The target is the trp operon repressor from Acinetobacter.

Target sequence: MDKTLAHDQLIARLCNIQDPKEMSWLLQQLLTQAEIEDVIDRVRIYTTLANTKSSQRDISKKLQVSITKVTRGAANLHNTEVNAYFSKHFELS

Starting nanobody (VHH), numbered sequentially along the chain: QVQLVESGGGLVQAGDSLRLSCAASGLISSIWVMGWFRQAPGREREFVASILVSVSATYGTDSVKGRFAISRDNAKNTMYLQMNSLKPEDTAVYYCAADGSTNIGPGYGYWGQGTQVTVSS

Folding the sequences together gives this model.
């Protein structure tokens, strides 16, 4: 199975899952626990950066994530489409 | 341990409405998702609708969209399924389901006993 076929089948399955329990379970099969935690922390970082004016140091301290991860997140959010996406679809509360 | 108790099933005619309830009790603080499933005789149990507890996002299978609406009363720890424009093909046992943080499989960890819904033509 080549990478293109694997990619296309994965995307097709993700788009056709209707039950969030199944979606959560599938992600837990595809990712290690550490990878899942990193993805969740990236969501927390992006959502905070997109929705507040807090300093990167304050975000690192409040979320208890490394400053390196916050700095990388801030660099990615210079892309206005990425920033807009997280402002639109994610909320701090 | 979480307990789920369904109620509100019954015999109705095509076109009628019915509201199912699912009361949750026990260690409910760990529950992150609740849902409704149904099983007609000789068929596999199928997903109907679900709700995420913390963000109140709802999901439903295509066959019931526009007719069924899921909701939750956080104060009563009760989930509802409002079923409108019922059809004979909606006849099934309806099950309430919920899941906590366990990762045993793609299915839900807690299930009610089911409530029968019968739609006559």
């Amino acid at each position: 199975m080549d990478k293109t076929l694997a990619h296309d089948q994965l995307i097709a399955r993700l788009c056709n899952i209707q039950d969030p329990k199944e979606m959560s379970w599938l992600l837990q099969q595809l990712l290690t626990q550490a990878e899942i935690e990193d993805v969740i922390d990236r969501v927390r970082i992006y959502t905070t950066l997109a929705n507040t004016k807090s300093s990167q140091r304050d975000i690192s301290k409040k979320l208890q994530v490394s400053i390196t991860k916050v700095t990388r997140g801030a660099a990615n959010l210079h892309n206005t489409e990425v920033n807009a996406y997280f402002s639109k679809h994610f909320e701090l509360s | 341990q979480v307990q789920l108790v369904e109620s509100g099933g019954g015999l109705v005619q095509a076109g009628d409405s019915l509201r199912l309830s699912c009361a949750a009790s026990g260690l409910i603080s760990s529950i992150w998702v609740m849902g409704w499933f149904r099983q007609a005789p000789g068929r596999e149990r199928e997903f109907v609708a679900s709700i995420l507890v913390s963000v109140s996002a709802t999901y439903g299978t295509d066959s019931v969209k526009g007719r069924f609406a899921i909701s939750r009363d956080n104060a009563k720890n009760t989930m509802y399924l409002q079923m409108n424009s019922l059809k004979p093909e909606d006849t099934a046992v309806y099950y309430c389901a919920a899941d906590g943080s366990t990762n045993i499989g793609p299915g839900y960890g807690y299930w009610g006993q089911g409530t029968q819904v019968t739609v006559s033509s």

All structures and binding effects described here are computational predictions, not measurements.

Design 1, Gly105Ser, is predicted to bind more tightly than the starting nanobody. This CDR3 position makes a backbone hydrogen bond to target Lys21 with either residue, so the contacts do not explain the gain. Serine may help by restricting a flexible loop. The design becomes the current lead.

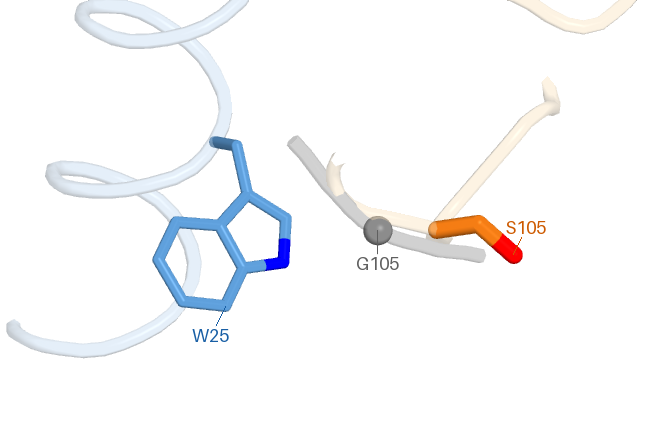
Gly105Ser beside target Trp25, with old side chains in gray, new ones in orange and target residues in blue. These views use one predicted model apiece and draw its polar contacts as dashes; some don't hold up in repeat predictions, and the text doesn't count them.

Design 2, Ser105Arg, is predicted to weaken binding. The backbone bond to target Lys21 persists, and binder Asn103 and Gly107 even gain contacts with target Gln28 and Lys21, respectively. A long, positive side chain near a lysine may cost more than these return. Ser105 stays.

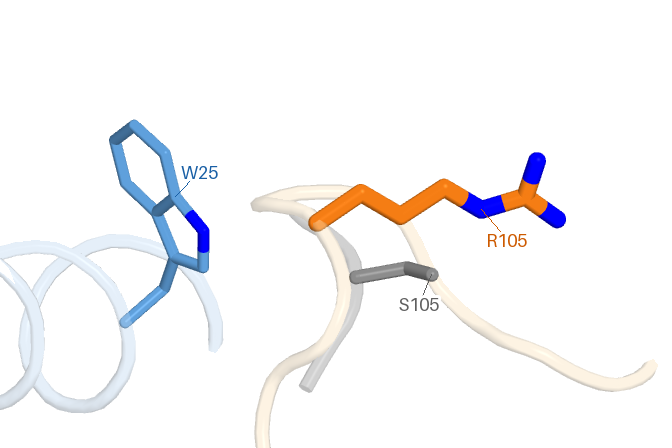
Ser105Arg beside target Trp25.

Design 3, Val33Ile/Ser56Asn/Ile104Thr/Gly107Glu, leaves predicted affinity about the same. In CDR1, the larger Ile33 rests against target Pro20 and Lys21, where valine only grazed Pro20, but binder Ser50 loses its own Pro20 contact. Positions 104 and 107 remain marginal, and 56 stays off the target. The current lead is unchanged.

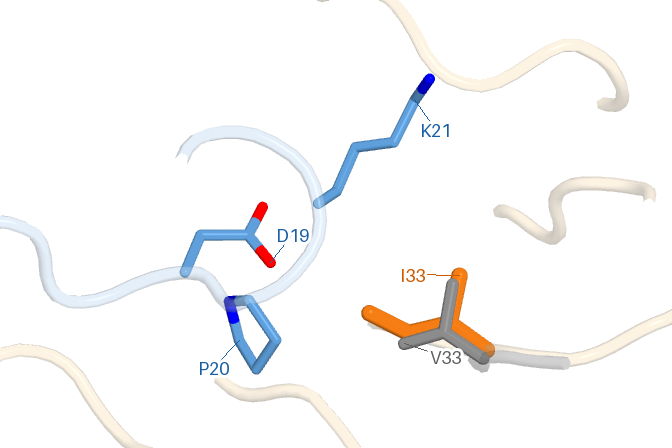
Val33Ile with target Asp19, Pro20 and Lys21.

Design 4, Ser50Glu/Leu52Ser/Ile104Gly/Tyr108Phe, is predicted to destabilize the complex severely. No reliable binding mode emerges. In the current lead, binder Ser50 and Leu52 of CDR2 lie against target Pro20, and Tyr108 of CDR3 hydrogen-bonds to target Asp19. Less nonpolar cover, a missing hydroxyl and a new acid near Asp19 could each contribute.

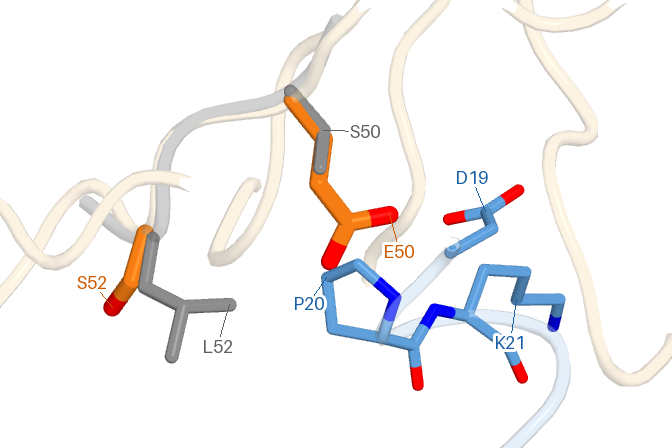
Ser50Glu and Leu52Ser laid onto the current lead's pose, with target Asp19, Pro20 and Lys21.

With design 5, Ser50Tyr/Asn103Ser/Tyr108Thr, predicted affinity falls sharply. The nanobody cannot be placed with confidence. Threonine is probably too short to replace the Tyr108 contacts with target Asp19 and Lys21, and tyrosine at 50 may crowd target Pro20, though neither effect is isolated.

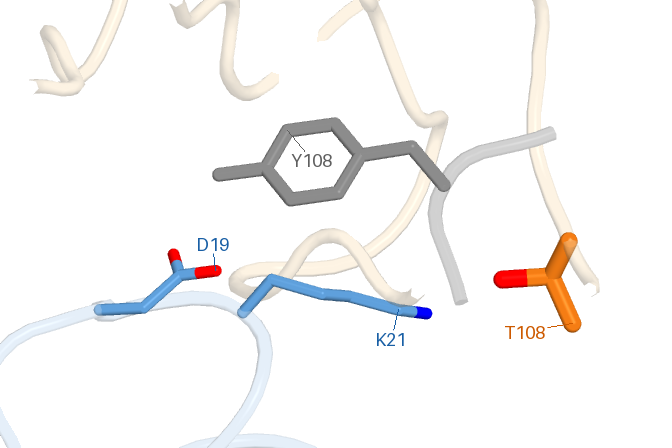
Tyr108Thr laid onto the current lead's pose, with target Asp19 and Lys21.

Design 6, Trp32Asn/Asn103Glu/Ile104Trp, is expected to hurt binding badly. Its position on the target is uncertain. Trp32 in CDR1 had covered target Lys21 and Ser24, whereas binder residues 103 and 104 made only glancing contact. Loss of the broad indole surface is a plausible cause, as is the added bulk at 104.

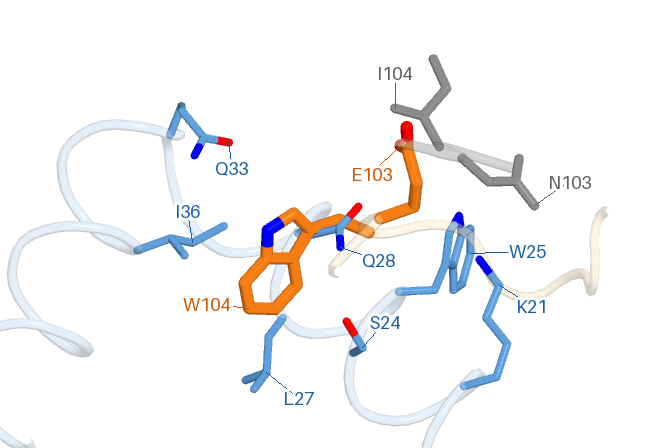
Ile104Trp and Asn103Glu laid onto the current lead's pose, with target Lys21, Ser24, Trp25, Leu27, Gln28, Gln33 and Ile36.

Design 7, Val33Ile/Ile104Thr/Ser105Arg, is predicted to bind more weakly. Ile33 again reaches target Pro20 and Lys21 while binder Ser50 lets go of Pro20. Because Ser105Arg was unfavorable alone, it is the likeliest source of the loss, and its companions do not make up for it.

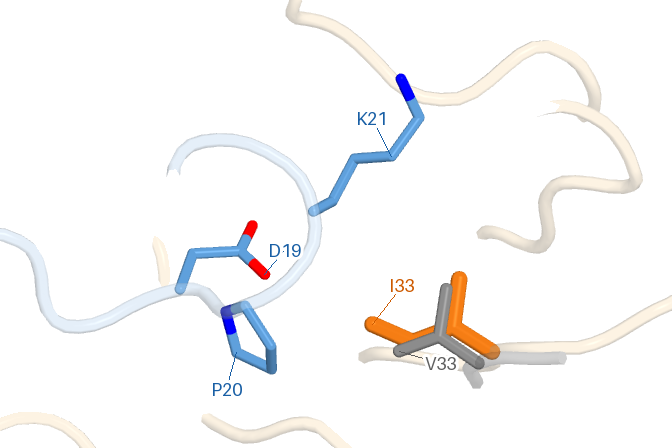
Val33Ile with target Asp19, Pro20 and Lys21.

Design 8, Ser50Asp/Leu52Ile/Pro106Leu/Tyr108Phe, is predicted to weaken binding greatly. Ile52 still meets target Pro20, and Leu106 keeps the contact with target Trp25 while adding a backbone bond to Lys21. However, Asp50 puts a negative charge close to target Asp19, Phe108 lacks the hydroxyl that bonded to that residue, and framework Phe47 loses target Gln18 and Asp19. Together these suggest that a poor environment for Asp19 outweighs the gains.

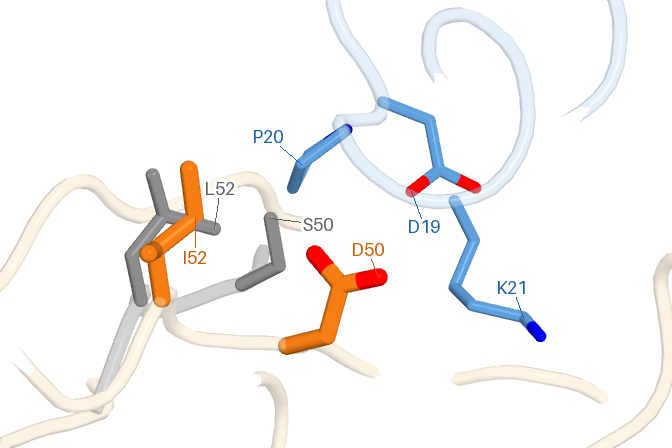
Ser50Asp and Leu52Ile with target Asp19, Pro20 and Lys21.

Design 9, Gly107Asn, has no appreciable effect on predicted affinity. Either residue only brushes target Lys21, so this CDR3 position appears to tolerate a polar side chain without benefiting from it. Gly107 is retained.

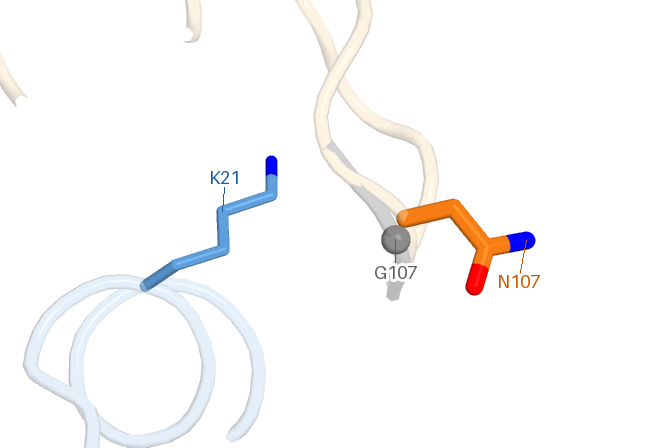
Gly107Asn beside target Lys21.

Design 10, Asp99Glu/Asn103Glu/Ile104Leu, is predicted to destabilize the complex. Glu99 preserves the CDR3 salt bridge to target Lys21. Glu103, replacing a marginal asparagine, pairs with the same lysine, hydrogen-bonds to target Ser24 and lies against Gln28. These richer contacts do not explain the loss, although neighboring acids may repel each other and are costly to strip of water.

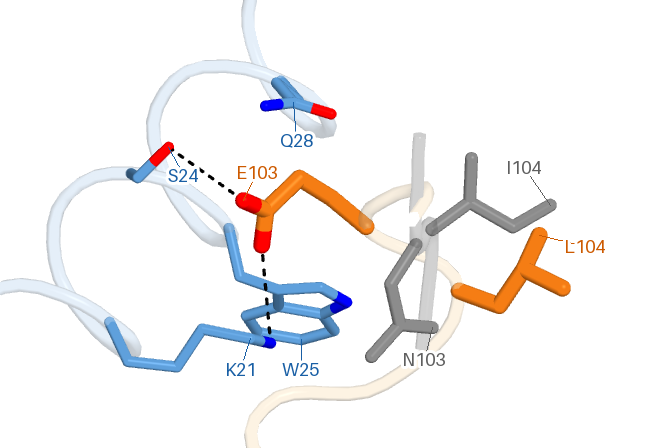
Asn103Glu and Ile104Leu with target Lys21, Ser24, Trp25 and Gln28.

For design 11, Ser50Glu/Tyr59Asn/Asp99Asn/Ser105Ala, predicted affinity falls steeply. No dependable arrangement of the complex is found. The substitutions remove the charge that paired with target Lys21, take away the Tyr59 ring from target Pro20 and again introduce an acid at 50. Their separate costs cannot be resolved.

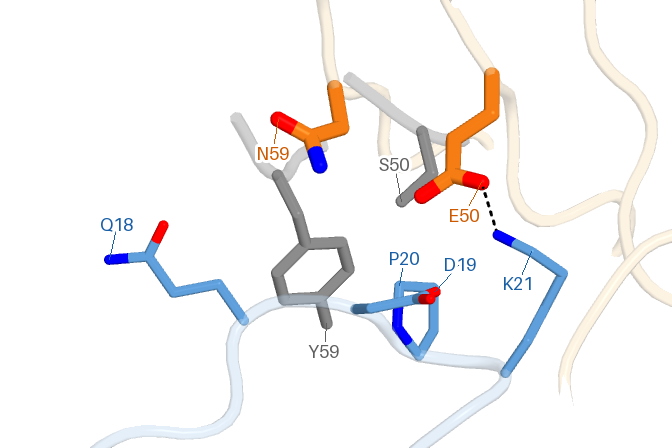
Ser50Glu and Tyr59Asn laid onto the current lead's pose, with target Gln18, Asp19, Pro20 and Lys21.

Design 12, Val33Ile/Ser54Arg/Ile104Thr/Pro106Tyr, is predicted to strengthen binding. Ile33 sits against target Pro20 and Lys21, and binder Ser50 trades its Pro20 contact for a hydrogen bond to target Asp19. Tyr106 replaces proline against target Trp25, plausibly offering a broader, aromatic surface. Thr104 stays peripheral and Arg54 makes no lasting contact. Val33Ile and Ile104Thr brought no net gain in designs 3 and 7, which points toward the other substitutions or the combination, without isolating any. All four are carried forward in the current lead.

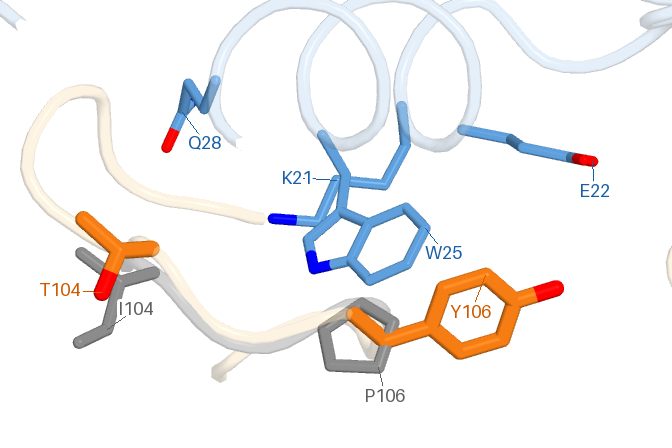
Pro106Tyr and Ile104Thr with target Lys21, Glu22, Trp25 and Gln28.

Design 13, Asn103Ser/Thr104Leu/Ser105Trp/Tyr106Ser, is expected to hurt binding. Trp105 keeps the backbone bond to target Lys21 and Ser106 still touches target Trp25, but the bond from binder Ser50 to target Asp19 disappears. That loss, the smaller surface at 106 or the bulk at 105 could be responsible.

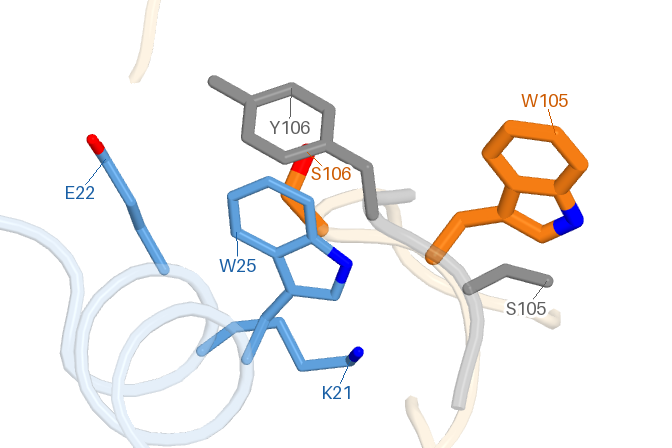
Tyr106Ser and Ser105Trp with target Lys21, Glu22 and Trp25.

Design 14, Ser50Gln/Asp99Gly/Tyr106Arg/Tyr108Ala, is predicted to bind far more weakly. The model settles on no trustworthy pose. Both binder hydroxyls that bonded to target Asp19 are gone, along with the acid paired with Lys21 and the ring against Trp25, so several anchors probably fail together.

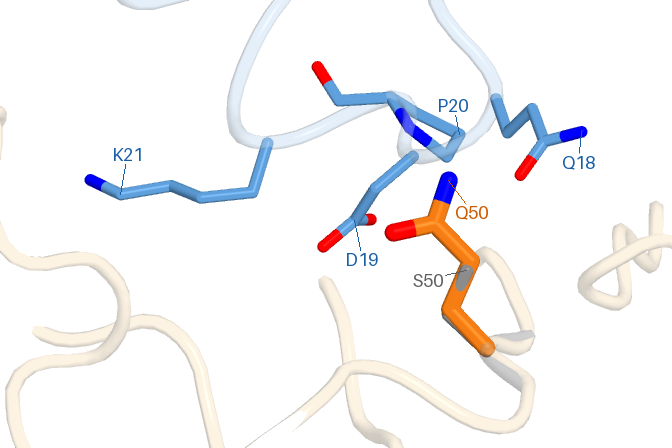
Ser50Gln laid onto the current lead's pose, with target Gln18, Asp19, Pro20 and Lys21.

Design 15, Ile33Arg/Ser105Ala/Tyr106Asn/Gly107Asn, is predicted to destabilize the complex markedly. The nanobody adopts a different pose, with Arg33 forming a salt bridge to target Glu81 and binder residues 105 to 107 no longer engaged. Arginine probably suits the original site poorly, since Ile33 lay against nonpolar Pro20 and positive Lys21, but the CDR3 changes may also contribute.

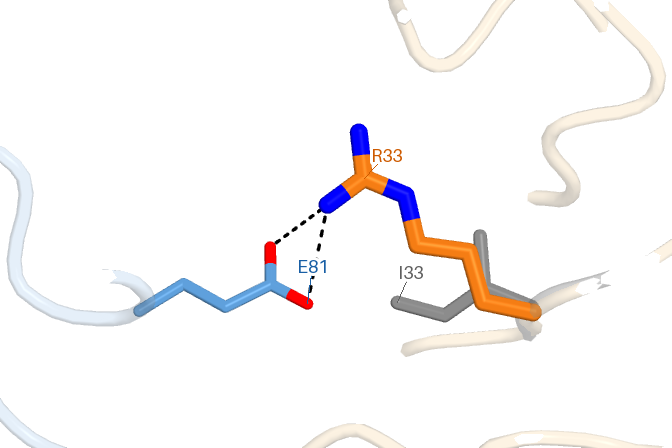
Ile33Arg with target Glu81, the current lead laid onto the new pose.

Design 16, Trp32Arg/Leu52Tyr/Asp99Asn/Thr104His, brings a large fall in predicted affinity. Its docking is unresolved. In the current lead, binder Trp32 spans target Pro20, Lys21 and Ser24, and Leu52 adjoins Pro20. Adding a positive charge near Lys21 while removing its acidic partner is likely unfavorable, and Tyr52 may fit less well than leucine.

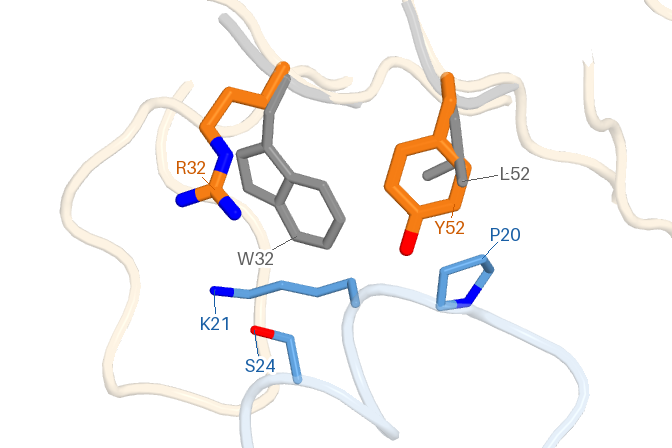
Trp32Arg and Leu52Tyr laid onto the current lead's pose, with target Pro20, Lys21 and Ser24.

Design 17, Ser56Asp/Ala57Lys/Ser101Arg, is predicted to stabilize the complex. None of these CDR2 and CDR3 positions holds a persistent contact with the target before or after, so direct interactions do not explain the gain. Loop conformation or longer-range electrostatics may be involved. This design becomes the current lead.

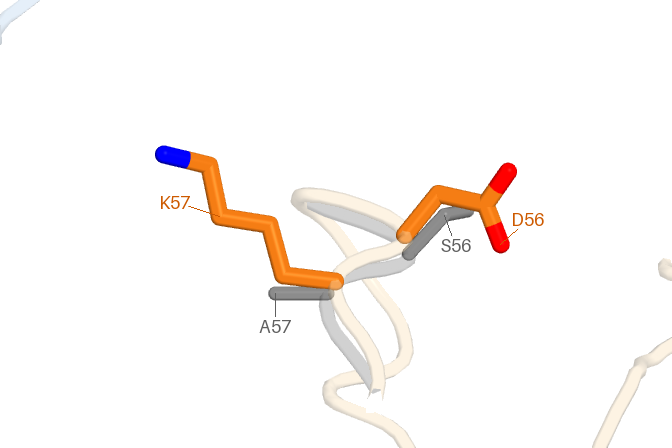
Ser56Asp and Ala57Lys, with no target residue close enough to be drawn.

Design 18, Leu52Asp, is predicted to bind much more weakly. Leucine lay against target Pro20, whereas aspartate makes no stable contact. Binder Trp32 and Ile33 also lose Pro20, and Trp32 loses Ser24, although framework Phe47 now reaches Pro20. This lone substitution suggests that Leu52 helps hold together a nonpolar cluster around the proline, where a carboxylate is ill suited. Leu52 is kept.

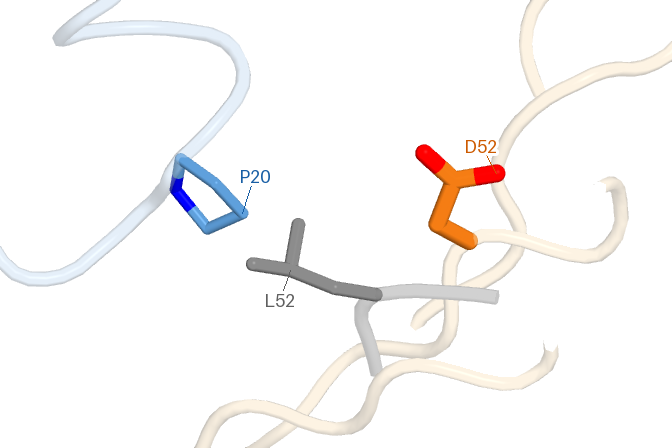
Leu52Asp beside target Pro20.

Design 17 is the best overall. It carries Val33Ile/Ser54Arg/Ser56Asp/Ala57Lys/Ser101Arg/Ile104Thr/Gly105Ser/Pro106Tyr, has a confidently modelled interface and is predicted to bind far more tightly than the starting nanobody.

Final sequence: QVQLVESGGGLVQAGDSLRLSCAASGLISSIWIMGWFRQAPGREREFVASILVRVDKTYGTDSVKGRFAISRDNAKNTMYLQMNSLKPEDTAVYYCAADGRTNTSYGYGYWGQGTQVTVSS

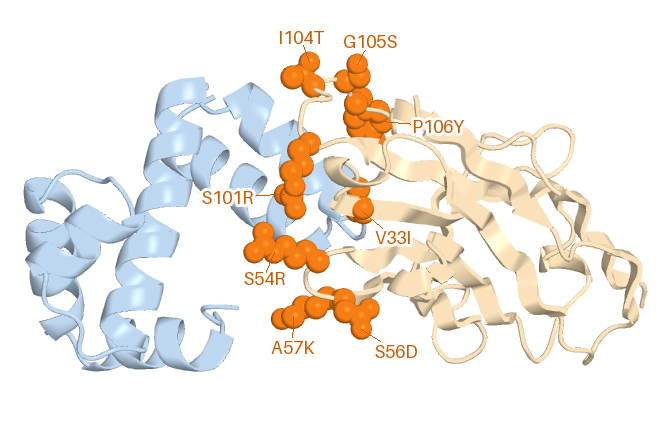
The final complex, with the target in pale blue, the binder in pale orange and side chains that differ from the start as orange spheres.

The predictions favor a binder centered on target residues Gln18 to Trp25. Target Pro20 is best enclosed by nonpolar and aromatic side chains, here Trp32, Ile33, Leu52 and Tyr59, with the most direct evidence for Leu52. Target Asp19 suits neutral hydrogen-bond donors, the hydroxyls of Ser50 and Tyr108, while framework Phe47 lies alongside and Thr61 bonds to target Gln18. Target Lys21 takes a salt bridge from Asp99, a backbone bond from a small residue at 105, preferably serine, and cover from Trp32, Ile33 and Tyr108. Tyrosine at 106 is the favored partner for target Trp25, although it was never tested alone.

The predictions disfavor aspartate at 52 and arginine at 105. On the weaker evidence of combined substitutions, they also disfavor acidic or larger residues at 50, arginine at 32 or 33, crowding acids around target Lys21, and loss of the Trp32 ring, the Asp99 charge or the Tyr108 hydroxyl. Additional contacts do not by themselves raise predicted affinity, and loop positions away from the target are worth varying as long as the core interactions are preserved.